Mutating a minibinder against a Bradyrhizobium RlpA family protein

The starting design was a helical minibinder of 93 residues that laid its first two helices against a site made mostly of loops. Its target was a septal ring lytic transglycosylase RlpA family protein from Bradyrhizobium, or possibly one domain of it. All structures and binding effects here are predictions, and experiments might show something different.

Target sequence: MGRIARPPADDQEASVYWEDKWDARGKRFKANEVSCAHRTEAFGTIFVVTNLENGKKIRCPVQDRGPFARGRVLDFSLGAARQIGCDGLRRVTVRRAGYE

Starting design: QESPEEFADDSFELFLEFLEKMNPKNPGELAILISIFIRAFKRDAMSLMGLEPKRARKLARVLRKIFAGARTIEDVKKLHEAFRKAVVDILRE

Modelled complex:
Amino acid sequence: MGRIARPPADDQEASVYWEDKWDARGKRFKANEVSCAHRTEAFGTIFVVTNLENGKKIRCPVQDRGPFARGRVLDFSLGAARQIGCDGLRRVTVRRAGYE
Amino acid sequence: QESPEEFADDSFELFLEFLEKMNPKNPGELAILISIFIRAFKRDAMSLMGLEPKRARKLARVLRKIFAGARTIEDVKKLHEAFRKAVVDILRE
């Protein structure tokens, strides 16, 4: 319905999740391995993600879906979060780098 | 901070965009995509709106019931108001 326009969805926020048993591929979610959730990119797409607070970068394969929330671009597995130095909501840059 | 209504509407809009992009060929594929959305949306409700896990599981069960008969993306579009009401009601309990 009629809402005031919201800020662009690509302000590049990312968060962390670990409690799911399954990912969107129908495979067991391995929270301690490096992976990301993205709303629409093909599974296996590799993002290079930079944590803007500490400058750390990781390569993160898309293996799950979501988030479905404006302003949020990725969710990290716990393994990914540990490597990029993220323990909650963080601002990031995201760049597609390839496929696996 | 988003109101419950804004959260529901924004998430539903993104869900419809996801469905259009994935372009399910039949009701079985649609059901899988709906299931994927509901699981991710449960995470969003907890992380963005502070919904406790037990109530987030209740929300997921209610949403599965709401979408159970949908056979096309157009059927899903018709369920926007039911989705919003369910989300808002549970977030405001």

Binder residues Leu14, Phe18, Phe37 and Ala40 gathered around target Phe68. On helix 1, Asp10 and Glu13 paired with target Arg70, while on helix 2, Arg43 reached a group of target aspartates. Each round mutated the running best, initially this design.

Round 1. Phenylalanine 18 to arginine and phenylalanine 37 to proline replaced binder rings that rested on target Phe68, the former also on Arg65. The verdict was probably a far worse binder, and it was discarded. No reliable pose emerged, but proline may have disrupted helix 2 while arginine brought charge into a hydrophobic cluster.

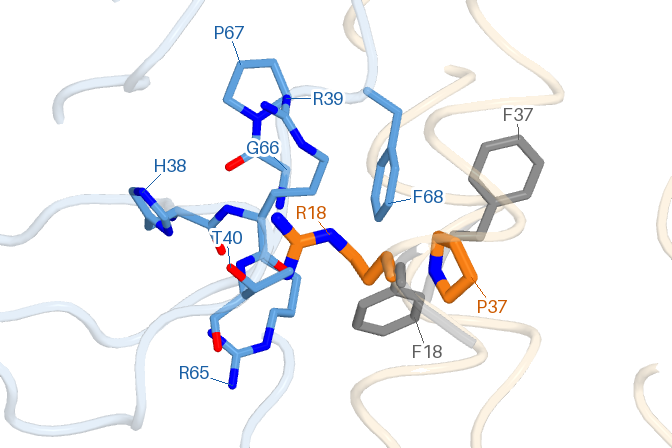
Phenylalanine 18 to arginine and phenylalanine 37 to proline, overlaid on the earlier pose near target Arg65 and Phe68, with old side chains gray, new ones orange and target residues blue. Each close-up shows one of several predicted models, with close polar atoms joined by dashes; the text follows the consensus of the predictions, so the two can differ.

Round 2. Isoleucine 36 to threonine altered a helix 2 residue lying against target Ala24 and Arg65. The predicted interaction was essentially unaffected, and the running best stood. The smaller, more polar Thr36 touched only Arg65, suggesting that the Ala24 contact mattered little.

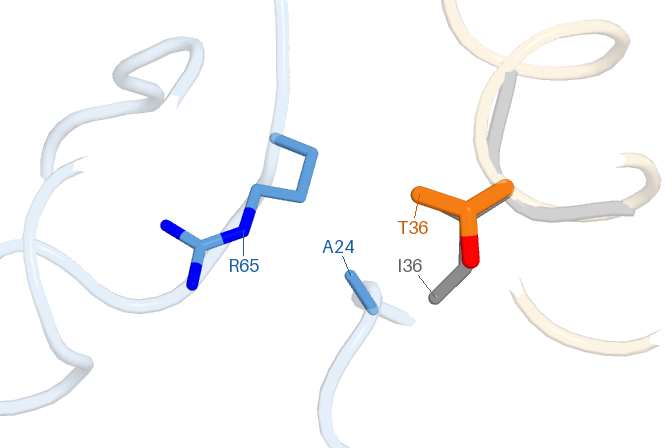
Isoleucine 36 to threonine, beside target Ala24 and Arg65.

Round 3. Leucine 14 to tryptophan came with arginine 43 to lysine. Leu14 had touched target Arg39, Phe68 and Ala69. Arg43 had lain against target Tyr17, formed salt bridges with Asp20, Asp64 and Asp75, and hydrogen-bonded to the Arg65 backbone. Built from the running best, this variant was modelled as much the weaker binder and was dropped. Trp14 lost Ala69, and Lys43 kept only the Asp64 bridge among its polar bonds. Lysine's amine probably could not span the partners of arginine's broad guanidinium group, though either mutation could have contributed.

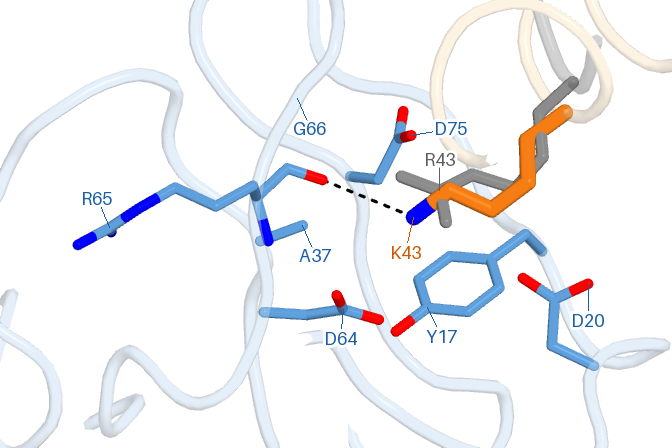
Arginine 43 to lysine, among target Tyr17, Asp20, Asp64 and Asp75.

Round 4. Leucine 48 to valine shortened a helix 2 side chain that leaned on target Arg72. The mutation raised predicted affinity, and the variant became the running best. Val48 leaned on the same arginine, so the contacts alone did not explain the gain.

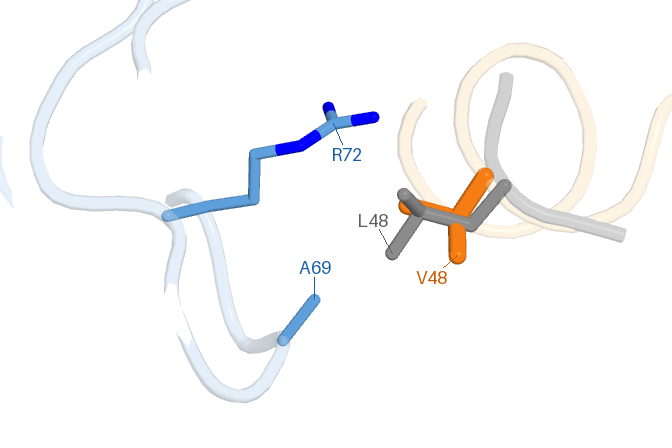
Leucine 48 to valine, near target Ala69 and Arg72.

Round 5. Phenylalanine 18 to serine and valine 48 to alanine trimmed side chains that met target Arg65 and Phe68, and target Arg72, respectively. The result was probably a worse binder, and it was not kept. Both small residues merely grazed the target, although binder Phe15 now met target Phe68. Lost packing at either position could account for the decline.

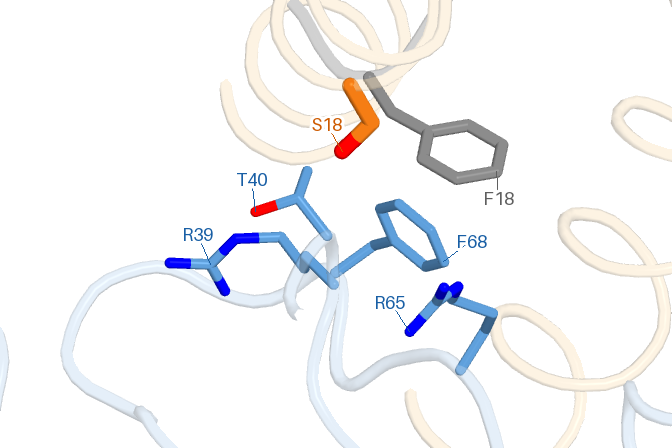
Phenylalanine 18 to serine, with target Arg39, Thr40, Arg65 and Phe68.

Round 6. Phenylalanine 15 to leucine changed a helix 1 residue that only brushed target Phe68. The computed interaction stayed about the same, and Phe15 was retained. Leu15 made equally faint contact, as would suit a position at the margin of the interface.

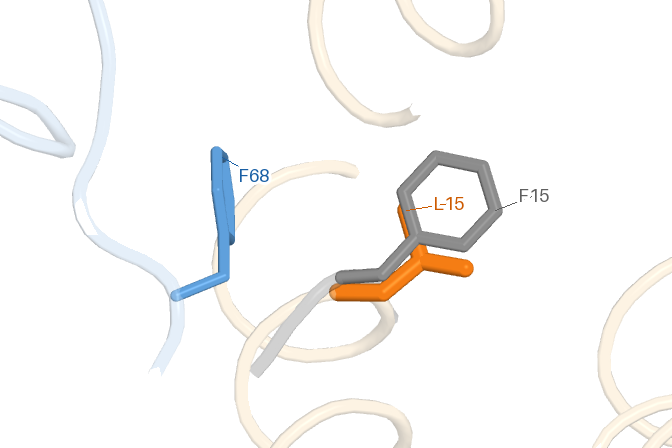
Phenylalanine 15 to leucine, near target Phe68.

Round 7. Phenylalanine 18 to isoleucine put a branched aliphatic group in place of the ring against target Arg65 and Phe68. This variant was predicted to bind more weakly than the running best and was set aside. Ile18 touched target Arg39, Thr40 and Phe68 but not Arg65. Binder Phe15 gained contact with Phe68, while Lys21 and Met22 left target Thr40. Hydrophobicity alone seemed insufficient, perhaps because a flat ring fits better against both an arginine and a phenylalanine.

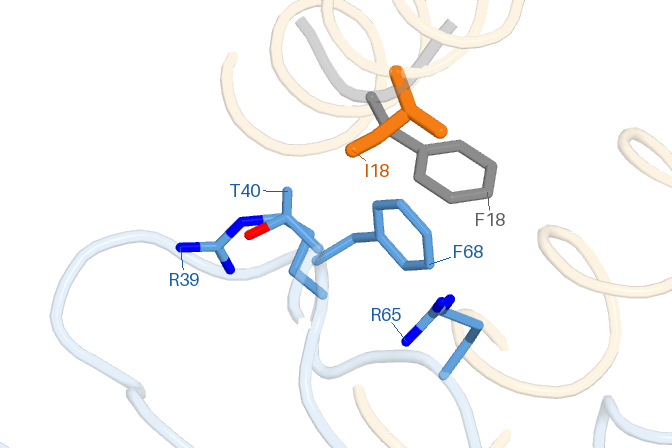
Phenylalanine 18 to isoleucine, with target Arg39, Thr40, Arg65 and Phe68.

Round 8. Leucine 14 to glutamate and phenylalanine 37 to isoleucine changed neighbours of target Phe68 on both helices. Together they sharply lowered predicted affinity, and neither was kept. Both new residues still touched Phe68, and Glu14 paired with target Arg39, but binder Ser11 lost its hydrogen bond to the Phe68 backbone. The new salt bridge may not have repaid the cost of burying a charge or removing a ring.

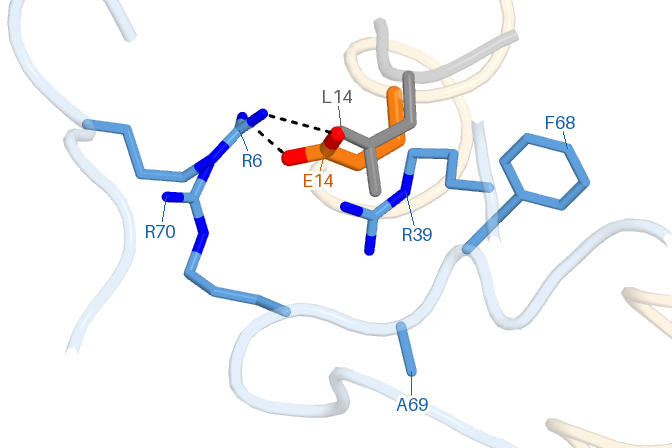
Leucine 14 to glutamate, near target Arg39, Phe68 and Ala69.

Round 9. Methionine 22 to valine altered a contact with target Thr40, and arginine 43 to valine replaced the partner of the target aspartates. This was probably a far worse binder, and the running best remained. Val22 made no lasting contact and Val43 scarcely reached the target. New salt bridges from binder Lys42 and Arg57 to target Asp20 and Glu19, respectively, apparently could not compensate.

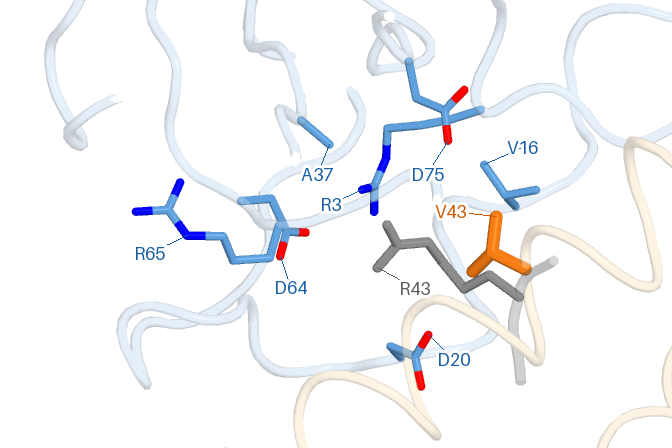
Arginine 43 to valine, with target Val16, Asp20, Asp64 and Asp75.

Round 10. Aspartate 44 to phenylalanine replaced a helix 2 residue that lay along target Pro67, Phe68 and Ala69 and hydrogen-bonded to the Phe68 backbone, close to the like-charged Asp75. The modelled interaction suffered greatly, so Asp44 stayed. Phe44 touched target Pro67, Ala69 and Arg72, but the backbone bond vanished, as did links from binder Asp10 to target Arg70 and binder Ser47 to target Arg72. A compact hydrogen-bonding residue seemed worth more than relief from charge repulsion.

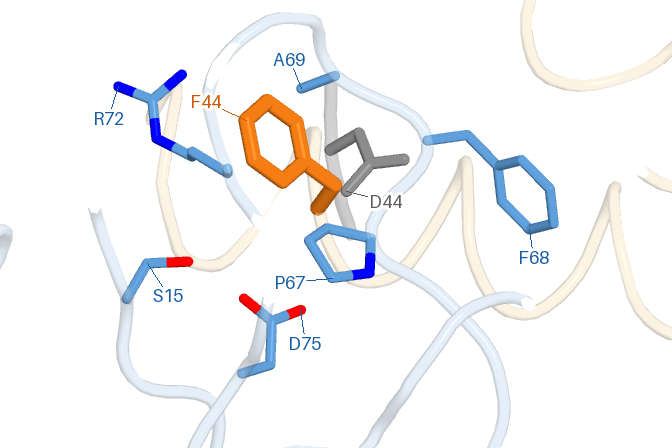
Aspartate 44 to phenylalanine, beside target Pro67, Phe68, Arg72 and Asp75.

Round 11. Methionine 22 to phenylalanine, beside target Thr40, accompanied arginine 43 to methionine, at the target aspartates. The variant was computed to be a far weaker binder than the running best and was rejected. Phe22 preserved the Thr40 contact, whereas Met43 found no stable partner, suggesting that length without charge was inadequate there.

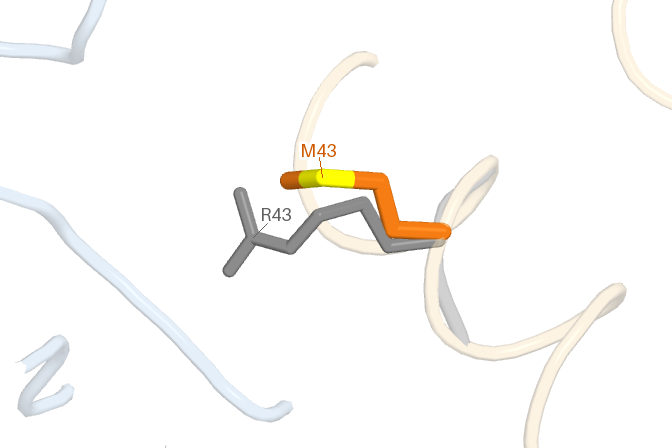
Arginine 43 to methionine, with the old binder overlaid on the new pose and no target residue near enough to draw.

Round 12. Phenylalanine 7 to methionine and phenylalanine 18 to arginine removed helix 1 rings, the first skimming target Ala69 and the second resting on Arg65 and Phe68. The pair greatly lowered expected affinity and was dropped. Met7 had no lasting contact, and Arg18 touched target Thr40 while sitting near the positive Arg65. Repulsion and lost aromatic packing were plausible causes, although the mutations were not separated.

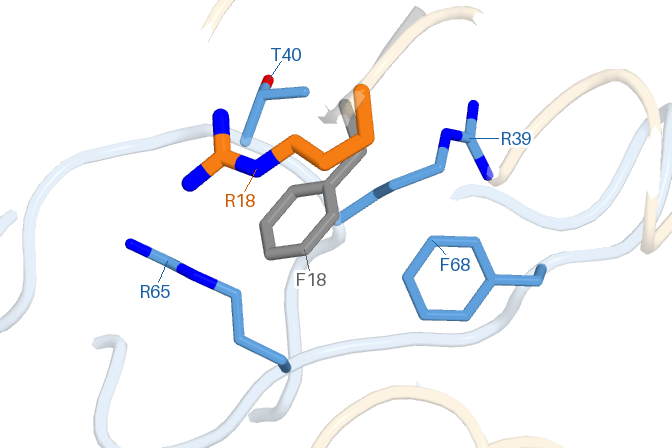
Phenylalanine 18 to arginine, near target Thr40, Arg65 and Phe68.

Round 13. Leucine 14 to arginine changed the residue against target Arg39, Phe68 and Ala69, while arginine 43 to lysine changed the one among the aspartates. The outcome was probably a far worse binder, and it went no further. Arg14 sat near the like charge of target Arg39, Lys43 bridged only to target Asp64, and binder Ser11 lost its bond to the target backbone. Both mutations may have worsened the match of charges.

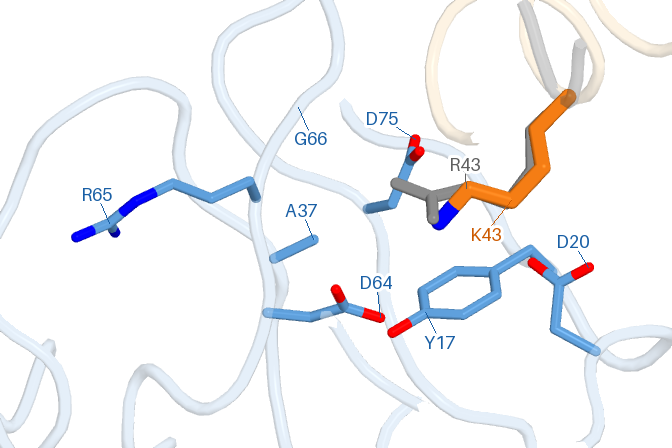
Arginine 43 to lysine, with target Tyr17, Asp20, Asp64 and Asp75.

Round 14. Methionine 46 to arginine, on helix 2, and arginine 64 to asparagine, on helix 3, changed binder residues with no persistent target contact. The predicted interaction benefited, and both mutations joined Val48 in the running best. Arg46 formed a salt bridge with target Glu19, while Asn64 still had no target partner. That bridge was the likelier cause, though no variant isolated it. The gain came even as binder Arg39 lost contact with target Asp20, Trp22 and Asp23.

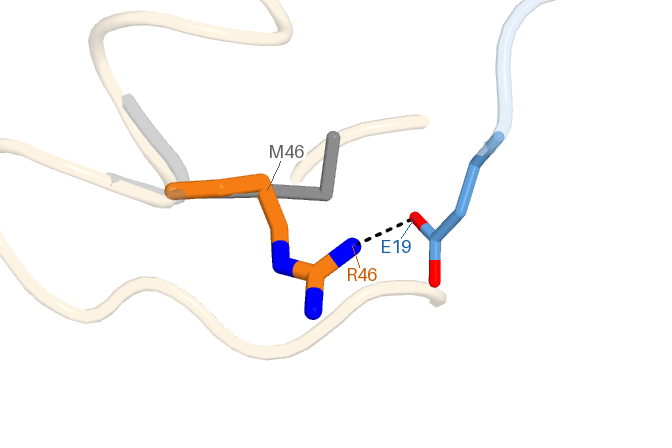
Methionine 46 to arginine, beside target Glu19.

Round 15. Aspartate 10 to glutamate lengthened a partner of target Arg70, and phenylalanine 37 to glutamine replaced a ring on target Phe68. Compared with the running best, this variant was modelled as the weaker binder and was not adopted. Both residues kept their partners, so the contacts gave no clear explanation, though polar glutamine may have suited Phe68 less well.

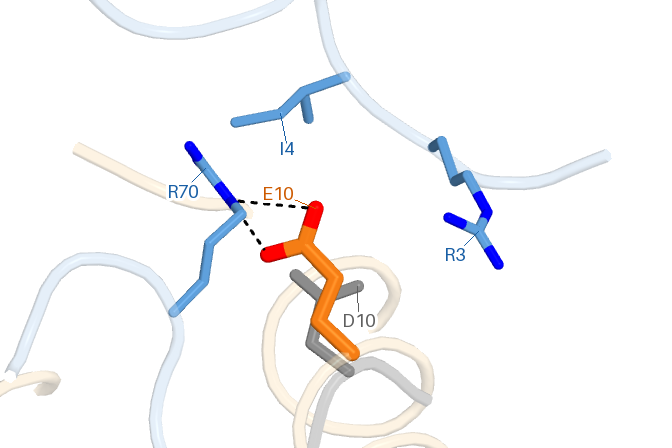
Aspartate 10 to glutamate, with target Arg3, Ile4 and Arg70.

Round 16. Glutamate 2 to tryptophan replaced a binder loop residue paired with target Arg70, and phenylalanine 18 to tryptophan enlarged the ring against target Arg65 and Phe68. The mutations left predicted affinity about unchanged and were not carried forward. Trp2 lay against Arg70. Trp18 kept both partners and added packing and a backbone hydrogen bond with target Arg39. Position 18 appeared to accept another aromatic residue, although opposing effects could have cancelled.

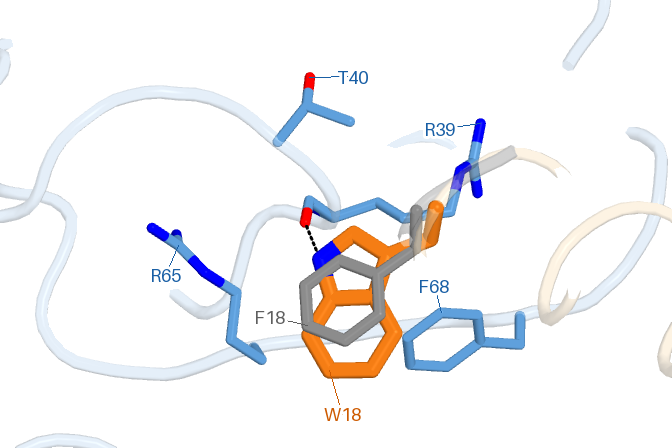
Phenylalanine 18 to tryptophan, among target Arg39, Arg65 and Phe68.

Round 17. Arginine 43 to glutamine neutralized the residue that engaged target Tyr17, Asp20, Asp64, Asp75 and the Arg65 backbone. The verdict was probably a far worse binder, and Arg43 was retained. Gln43 only brushed Tyr17, and renewed contacts from binder Arg39 did not make up the difference. Made alone, this mutation gave the clearest evidence that the design depended on the Arg43 network.

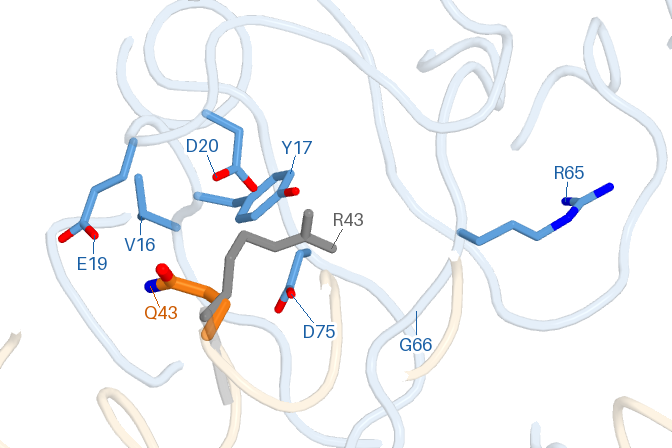
Arginine 43 to glutamine, near target Tyr17, Asp20, Arg65 and Asp75.

The best design overall came from round 14 and carried leucine 48 to valine, methionine 46 to arginine and arginine 64 to asparagine. It was predicted to bind far better than the start, with a confidently modelled interface.

Final design: QESPEEFADDSFELFLEFLEKMNPKNPGELAILISIFIRAFKRDARSVMGLEPKRARKLARVLNKIFAGARTIEDVKKLHEAFRKAVVDILRE

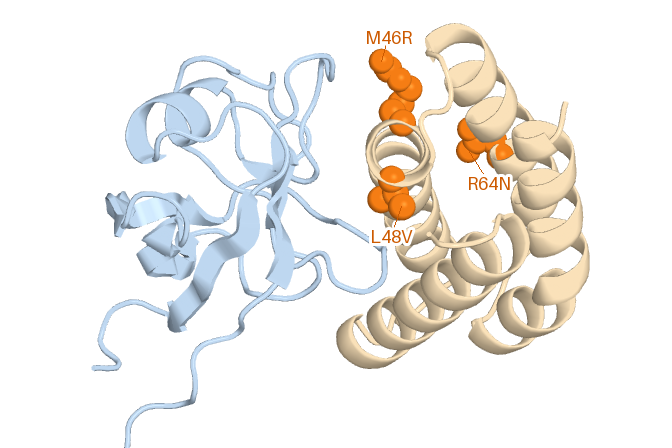
The final complex, with the target pale blue, the binder pale orange and side chains that differ from the start as orange spheres.

Against this target, the predictions favored arginine at binder position 43, facing target Asp20, Asp64 and Asp75. Every variant lacking it fared far worse, even with lysine. They also favored a hydrophobic cluster around target Phe68, built from Leu14, Phe37 and an aromatic ring at position 18, though positions 14 and 37 were never mutated alone. Asp44 supplied a hydrogen bond to the target backbone, valine was preferred to leucine at position 48 against target Arg72, and Arg46 probably helped by reaching target Glu19.

Binder positions 15 and 36 tolerated the mutations tried. The changes to avoid, according to the predictions, were charged or small polar residues in the hydrophobic cluster, a nonaromatic residue at position 18, a bulky hydrophobe at position 44 and, above all, the loss of Arg43.